The starting design is an 83-residue helical minibinder, and the model cannot place it with any confidence on its target, a segment of the human histone acetyltransferase KAT6B. All structures and changes in binding here are computed, not measured at the bench.

Target sequence: GSHMDPIPICSFCLGTKESNREKKPEELLSCADCGSSGHPSCLKFCPELTTNVKALRWQCIECKTCSACRVQGRNADNMLFCDSCDRGFHMECCDPPLSRMPKGMWICQVCRPKKK

Starting design: MSKEEEEILEKAIEKLEKMIEELEKQLRRFEKLLEEFPEDEEDDPLGEELDPFRYGGYQQIKQLAYRIERYKRKLRRLRAARQ

Predicted structure:
């Protein structure tokens, strides 16, 4: 598939890297597939998540697929997003499967330390 | 585009604008709660390994931000079709 160049405006606030919602400079994160961009503050990413995502092939919400089953599915609103890497997982695709949305921080099976 | 098609598009745009407005109000409410919460976690020694402030807080806020992004992108597509 073709690579789309980064779009230089935030999908949320329409600001550039020179102006986020607080009128402060903030570099954009850009989707590896479609080029759609967002300020980390608009995405509600903490600094550590932002750093980790910059080192990965990040997908925006419209391109994001479940990292386990590789499809978006019909109910993307039930997808969890890892607080360490922003990979998406359907609740049923988690290891172990989840029956309800976590209320706090959630770290996916890919980012958890390897055991055994 | 027919007059009927224009009326349907305009109503869809209006509905989406109102939905986004309501979701953004909810997000602002959650953002205020998140700001209040981080002060209580600063003294947790175990939190240094998985500090919630470093990982971005609650799933509900991230889900809401992503839902708003989807609706805003849909709204932009509908507005472009109006022209």
């Amino acid at each position: 598939g073709s690579h789309m160049d980064p779009i230089p405006i935030c999908s949320f606030c329409l600001g550039t890297k020179e102006s986020n919602r607080e009128k402060k400079p903030e570099e954009l994160l850009s989707c590896a597939d479609c080029g759609s961009s967002g300020h980390p503050s608009c995405l509600k990413f903490c600094p550590e998540l932002t750093t980790n995502v910059k080192a990965l092939r990040w997908q925006c919400i419209e391109c994001k697929t479940c990292s386990a089953c590789r499809v978006q599915g019909r109910n993307a609103d039930n997808m969890l997003f890892c607080d360490s890497c922003d990979r998406g997982f359907h609740m049923e695709c988690c290891d172990p499967p989840l029956s309800r949305m976590p209320k706090g921080m959630w770290i996916c099976q890919v980012c958890r330390p390897k055991k055994k | 585009m027919s007059k009927e098609e224009e009326e349907i598009l305009e109503k869809a745009i209006e509905k989406l604008e109102k939905m986004i407005e309501e979701l953004e109000k909810q997000l602002r409410r959650f953002e205020k709660l998140l700001e209040e919460f981080p002060e209580d976690e600063e003294d947790d020694p175990l939190g240094e390994e998985l500090d919630p402030f470093r990982y971005g807080g609650y799933q509900q806020i991230k889900q809401l931000a992503y839902r708003i992004e989807r609706y805003k992108r849909k709204l932009r597509r509908l507005r472009a079709a109006r022209q």

Each round makes replacements in the template, the best binder so far.

## Round 1

Problem: What do Q59K, Y66R and R73M, all in the binder's second helix, do to the starting design?

Solution: The modelled interaction gets weaker, and the template stays. Neither version has a reliable position on the target, so contacts cannot explain the drop.

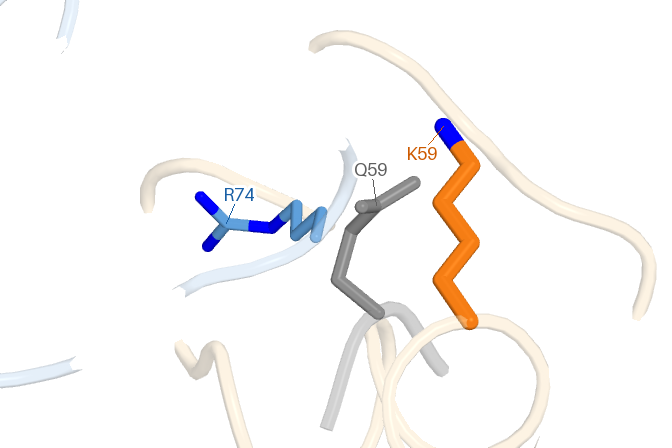
Q59K near target Arg74, with the old binder laid onto the new pose; old side chains are gray, new ones orange and target residues blue. In every panel, a dashed line is a polar contact in that particular model; a bond that most other predictions lack is treated as absent in the text.

## Round 2

Problem: How does the same helix take Y58R, Y66S and R67K?

Solution: Predicted binding is about the same, and the replacements are dropped. Trading two aromatic rings for polar groups and one positive residue for another leaves the binder without a settled placement.

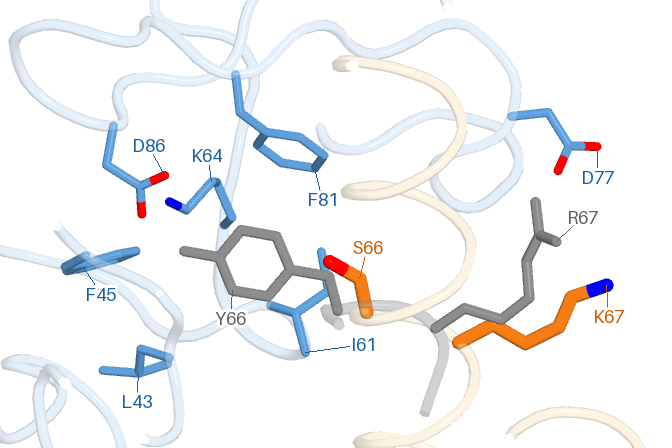
Y66S and R67K, with target Phe45, Ile61, Phe81 and Asp86.

## Round 3

Problem: What about R54K, Y55L and Y66D, which make the second helix more negative overall?

Solution: By the model, this variant is less likely to bind, so the starting design remains the template. There is still no dependable interface from which to read a cause.

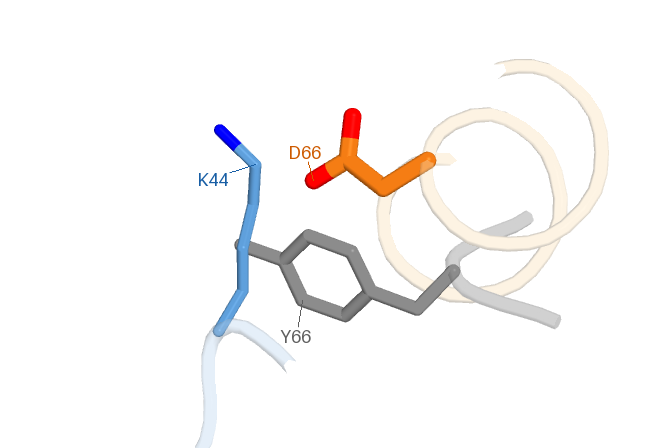
Y66D near target Lys44, with the old binder laid onto the new pose.

## Round 4

Problem: Suppose F37L in a loop joins K62R, I68L and E69F in the second helix. What follows?

Solution: The modelled interaction gets stronger, and this becomes the template. The binder now has a defined position. Its Phe69, formerly a charged glutamate, lies against target Ser11, Phe12, Ser36, Cys60, Ile61 and Glu62, while its Leu68 also meets Phe12. Binder Arg62 rests on target Phe45 and Phe81, hydrogen-bonds to the backbone of Phe81 and Cys82, and forms salt bridges with Asp83 and Asp86.

A ring plausibly suits the partly nonpolar first patch, and arginine's broad, charged tip the aromatic and acidic second one. Binder Leu37 makes no lasting contact, but no replacement can be credited alone.

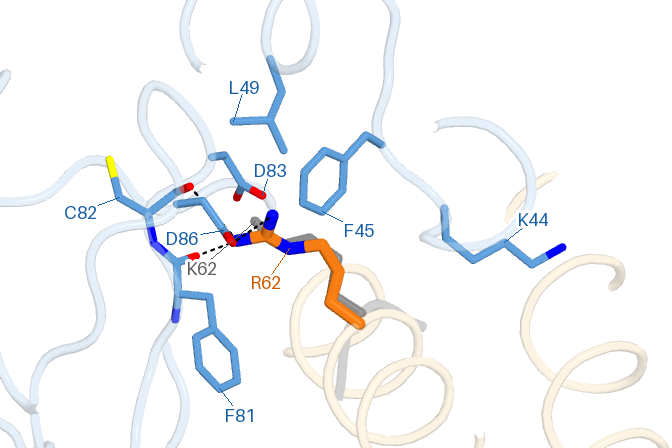
K62R, with target Phe45, Phe81, Cys82, Asp83 and Asp86.

## Round 5

Problem: E6I in the first helix and R70L and K72L in the second exchange charges for hydrocarbon. Which way does the prediction move?

Solution: Binding becomes more likely, by the model, and all three enter the template. Binder Leu72 stays on target Phe12, giving up lysine's backbone hydrogen bond but removing a positive charge near target Arg21. Binder Leu70 still covers target Ile61 and Glu62, and the salt bridge to Glu62 passes to binder Arg73. Less repulsion and a more nonpolar face may explain the gain.

Binder Ile6 has no steady partner. Elsewhere, binder Glu24 takes over from Leu27 and Glu31 in engaging target Lys44.

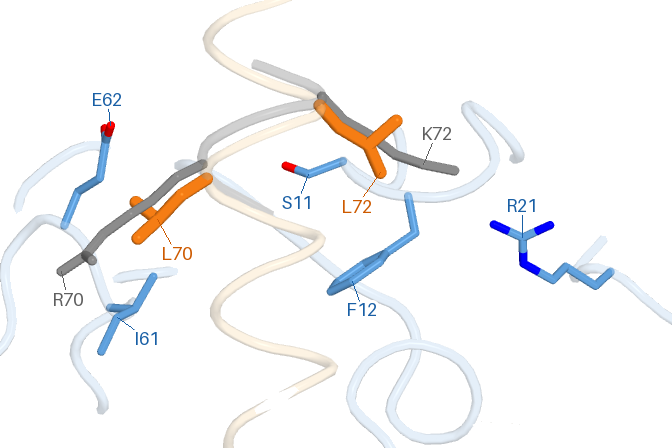
R70L and K72L, with target Phe12, Arg21, Ile61 and Glu62.

## Round 6

Problem: What comes of K11E and I20M in the first helix, together with Q59K?

Solution: The modelled interaction gets far weaker, and the template stands. In it, binder Ile20 touches target Lys44, binder Gln59 meets target Leu80 and hydrogen-bonds to the Phe81 backbone, and binder Lys11 has no regular contact. The variant cannot be placed reliably, so the cause is unclear.

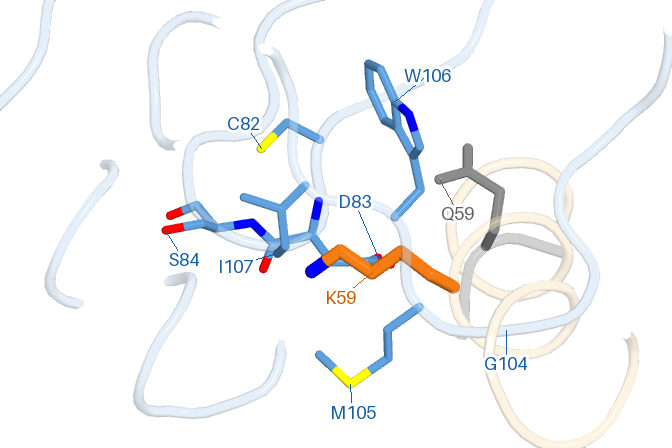
Q59K near target Asp83, Gly104 and Trp106, with the variant laid onto the earlier pose.

## Round 7

Problem: How does the template respond to E7R in the first helix, with G56N and Y66R in the second?

Solution: It becomes far less likely to bind, by the model, and the set is discarded. Binder Gly56 shares a backbone hydrogen bond with target Lys103, a close approach that a side chain might hinder. Binder Tyr66 lies on target Phe45, Ile61, Lys64 and Phe81 and hydrogen-bonds to Asp86, while binder Glu7 has no stable contact. The variant's own contacts are uncertain.

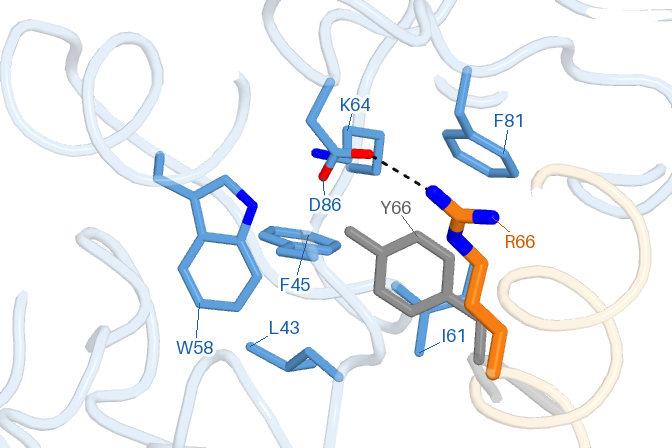
Y66R, with target Phe45, Ile61, Lys64, Phe81 and Asp86.

## Round 8

Problem: Now Q59K and Y66R come with P45E, also in the second helix. What is the result?

Solution: The modelled interaction gets stronger, and all three are carried forward. Binder Lys59 trades glutamine's contacts for a salt bridge with target Asp83. Binder Arg66 keeps target Ile61 and Phe81 as neighbours and forms a salt bridge with Asp86. Binder Glu45 finds no steady partner. Meanwhile binder Tyr55 reaches target Met105, and binder Arg62 loses its packing on target Phe81 and its bond to Cys82.

Positive charges plausibly suit these aspartates. Yet both Q59K and Y66R also appear in weaker variants, so any benefit seems to depend on the surrounding sequence.

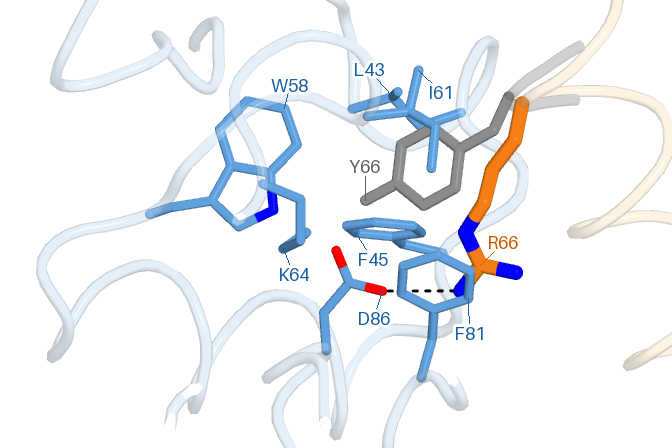
Y66R, with target Leu43, Trp58, Ile61, Phe81 and Asp86.

## Round 9

Problem: What is the effect of A65M and R76H, both in the second helix?

Solution: Predicted binding falls sharply, and neither is kept. Binder Ala65 sits against target Leu43, where methionine may not fit. Binder Arg76 touches target Ser11 and hydrogen-bonds to its backbone, which the shorter histidine may not reach. Either could explain why the variant has no clear placement.

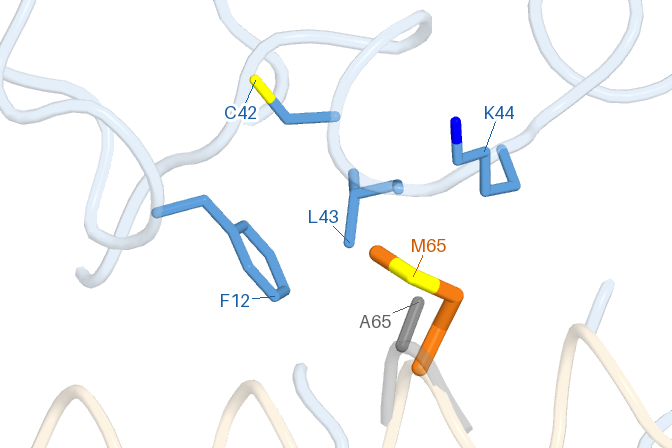
A65M, with target Phe12, Cys42, Leu43 and Lys44.

## Round 10

Problem: Y55F, A65Y and F69R rearrange the aromatic groups of the second helix. How does that fare?

Solution: The model finds binding far less likely, and the template is unchanged. Binder Phe69, which covers target Phe12, Cys60 and Ile61, gives way to a charge, and a bulky ring replaces the alanine beside target Leu43. Both seem more disruptive than removing the hydroxyl of binder Tyr55 at target Met105, though no trustworthy pose confirms this.

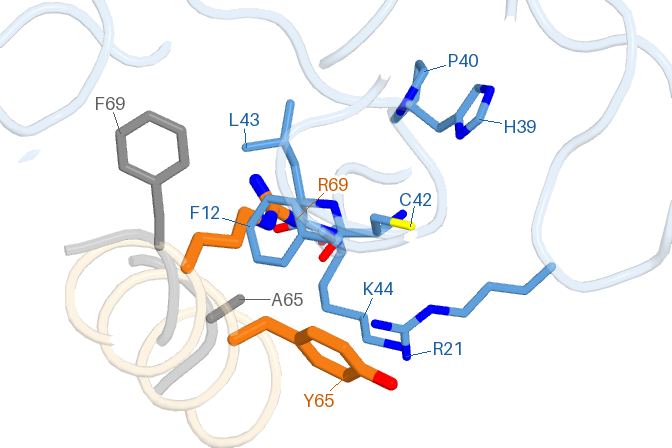
F69R and A65Y near target Phe12, Arg21 and Leu43, with the variant laid onto the earlier pose.

## Round 11

Problem: Where do E24R in the first helix and I61K, L70Q and R77H in the second lead?

Solution: They give a much weaker modelled interaction and are dropped. In the template, binder Glu24 pairs with target Lys44 and binder Ile61 leans on it, so positive charges at both positions could repel it. Glutamine may also suit target Ile61 less well than leucine, and histidine is unlikely to keep binder Arg77's salt bridge to target Glu62. The variant's position is unresolved.

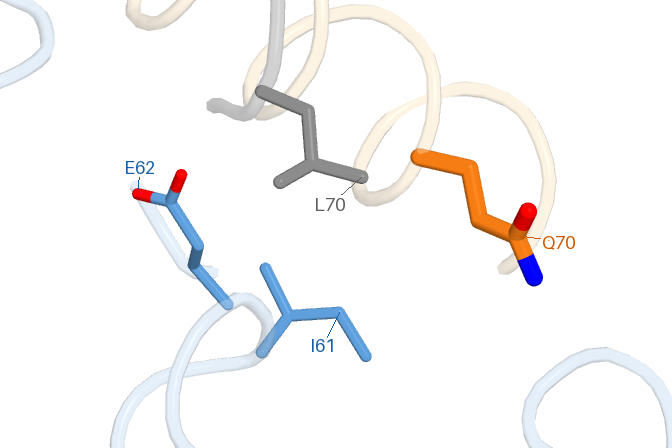
L70Q near target Ile61 and Glu62, with the variant laid onto the earlier pose.

## Round 12

Problem: What if the second helix gains four aromatic residues through A65Y, R66F, L70F and R77W?

Solution: The design is far less likely to bind, by the model, and is set aside. It also sits differently. Binder Tyr65 only grazes target Ile61, whereas alanine meets Leu43. Binder Phe66 spreads over target Ile61, Lys64, Ala76, Met79 and Phe81, and binder Phe70 moves to target Gln72, Gly73, Arg74 and Ala76. Binder Trp77 has no lasting contact. The new packing apparently cannot make up for the old arrangement, including the arginine salt bridges to target Asp86 and Glu62.

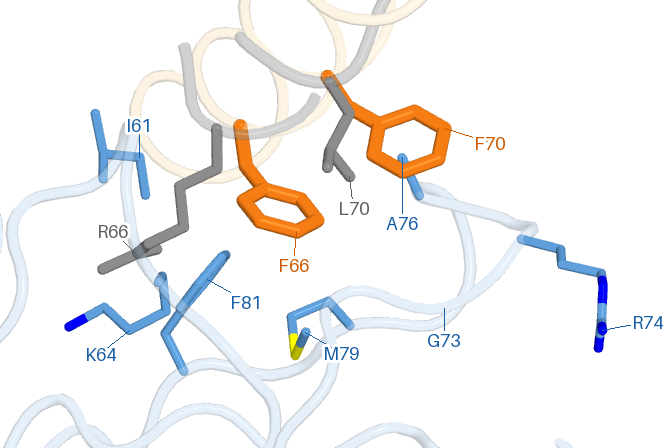
R66F and L70F near target Ile61, Arg74, Met79 and Phe81, with the old binder laid onto the new pose.

## Round 13

Problem: Consider I20H in the first helix, with R62N and L72I in the second. What changes?

Solution: The modelled interaction weakens greatly, so the template stays. Binder Arg62 lies along target Lys44 and Phe45 and pairs with Asp83; asparagine lacks both its reach and its charge. That is a plausible cause, but binder Leu72 on target Phe12 changes too, as does binder Ile20, which just brushes target Lys44. No firm pose emerges.

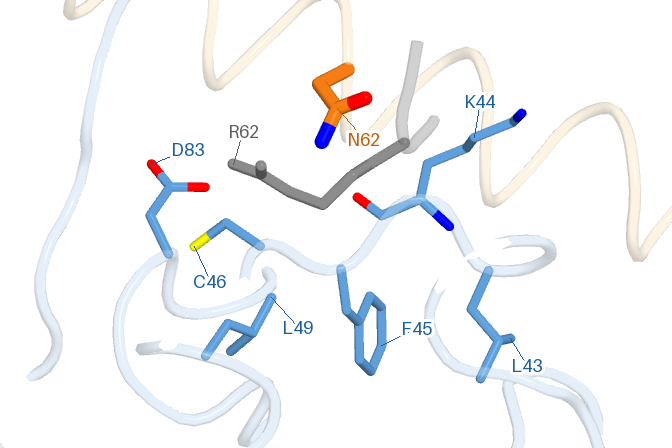
R62N near target Lys44, Phe45 and Asp83, with the variant laid onto the earlier pose.

## Round 14

Problem: How do E24M, F69M and L70Q, spread over both helices, work together?

Solution: Binding is predicted to be far less likely, and none is adopted. Binder Met24 cannot form glutamate's salt bridge to target Lys44. A flexible chain replaces the ring on target Phe12, and a polar amide replaces the leucine on target Ile61. Any of these might account for the loss of a definite placement.

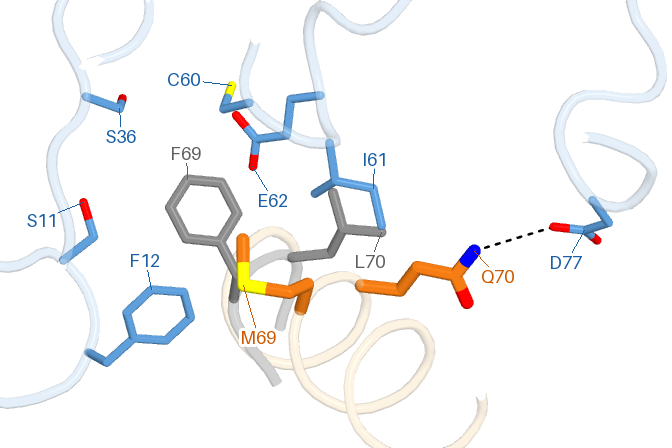
F69M and L70Q, with target Phe12, Cys60, Ile61 and Glu62.

## Round 15

Problem: What does the model make of I61L, R62L and R73M in the second helix?

Solution: The modelled interaction gets far weaker, and the template holds. Binder Ile61, on target Lys44, changes only in shape. Binder Arg62 and Arg73, however, lose the charges that pair with target Asp83 and Glu62, respectively. With the variant's pose in doubt, this round alone cannot separate their effects.

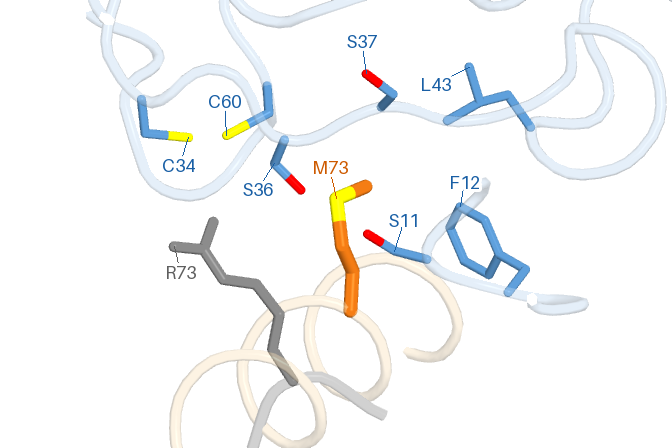
R73M, with target Phe12, Cys34, Ser36 and Cys60.

## Round 16

Problem: And what of I61L and R73M on their own?

Solution: This design is more likely to bind, by the model, and becomes the template. Binder Leu61 keeps the contact with target Lys44. Binder Met73 gives up arginine's hydrogen bond to target Ser36 and salt bridge to Glu62, and lies against Cys60 and Glu62. Binder Phe69 now also reaches target Leu43, so improved nonpolar packing may be the reason.

Only R62L separates this variant from the previous one, which ties that large predicted loss to replacing binder Arg62.

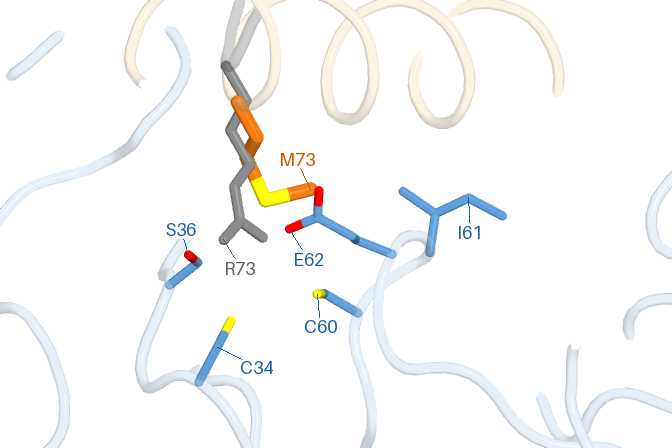
R73M, with target Ser36, Cys60, Ile61 and Glu62.

## Round 17

Problem: What happens with M1P at the binder's tip, plus Y55R and Q63G in the second helix?

Solution: Predicted binding drops steeply, and the replacements are discarded. Of the original residues, only binder Tyr55 consistently touches the target, at Met105. Arginine may suit that nonpolar partner poorly, and glycine may loosen the helix, but the variant is too uncertainly placed to tell.

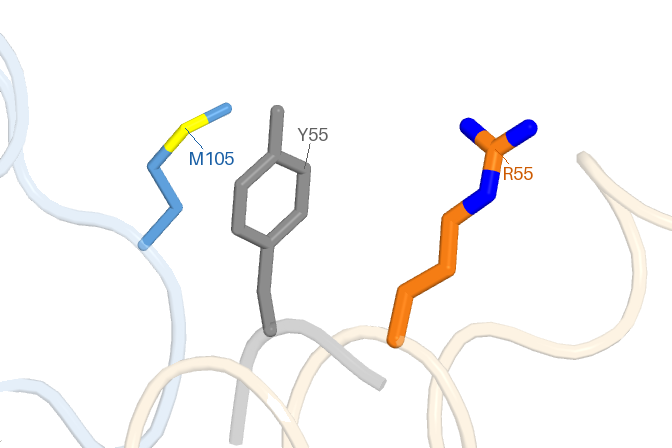
Y55R near target Met105, with the variant laid onto the earlier pose.

## Round 18

Problem: How does the template take I20M in the first helix, with E48A and R82M in the second?

Solution: The modelled interaction becomes much weaker, and the template is retained. Binder Ile20 merely skims target Lys44, and binder Glu48 and Arg82 have no steady partners on the target, yet the defined pose disappears. The contacts do not explain this result.

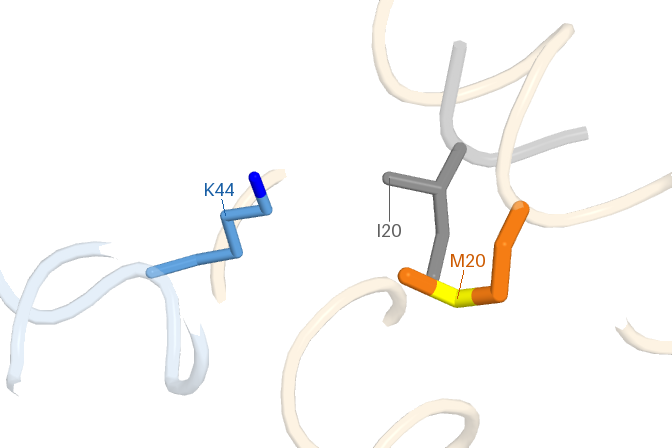
I20M near target Lys44, with the variant laid onto the earlier pose.

## Round 19

Problem: E24M, R62Y and R77Q each make a charged position neutral. What does that do?

Solution: By the model, binding is far less likely, and the variant is dropped. Binder Glu24, Arg62 and Arg77 form salt bridges with target Lys44, Asp83 and Glu62, respectively. Removing them together probably explains why the binder no longer settles into place.

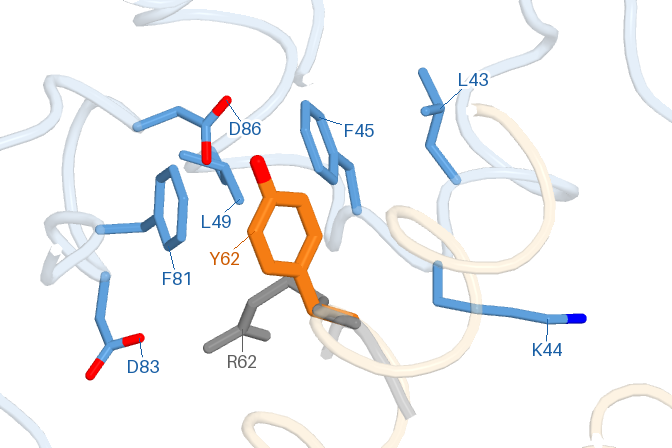
R62Y near target Lys44, Phe45, Asp83 and Asp86, with the variant laid onto the earlier pose.

## What the target wants

The best design comes from round 16 and is predicted to be far more likely to bind than the start, with a confidently modelled interface. It carries the replacements of rounds 4, 5, 8 and 16.

Final design: MSKEEIEILEKAIEKLEKMIEELEKQLRRFEKLLEELPEDEEDDELGEELDPFRYGGYKQLRQLARRLFLYLMKLRRLRAARQ

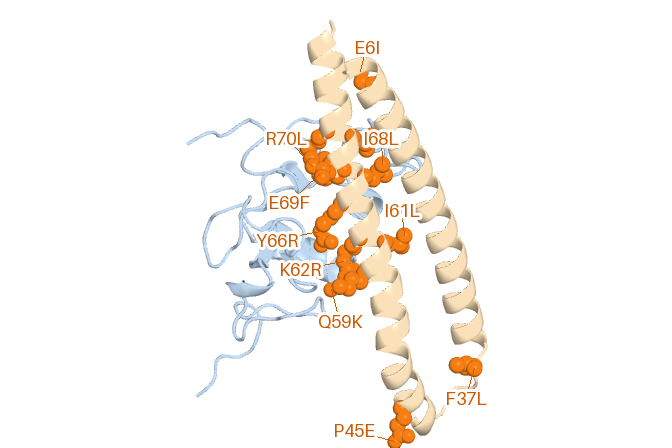
The whole final complex, with the target pale blue, the binder pale orange and side chains that differ from the start as orange spheres.

The predictions favor a second helix with a nonpolar stretch beside a positive one. Binder Leu68, Phe69, Leu70, Leu72 and Met73 cover the surface around target Phe12, Leu43, Cys60 and Ile61, with an aromatic ring at binder position 69. Long, positive side chains at binder positions 59, 62 and 66 meet target Asp83 and Asp86, and the evidence is most direct for Arg62.

Around these, binder Ala65 fits against target Leu43, binder Leu61 and Glu24 engage target Lys44, binder Tyr55 rests on target Met105, and binder Arg77 pairs with target Glu62.

Since the replacements come in groups, most single-position lessons are inferences. On the binder, the predictions argue against bulk at 65, a neutral residue at 62, losing the ring at 69, glutamine at 70, and positive charges at 24 and 61 beside target Lys44.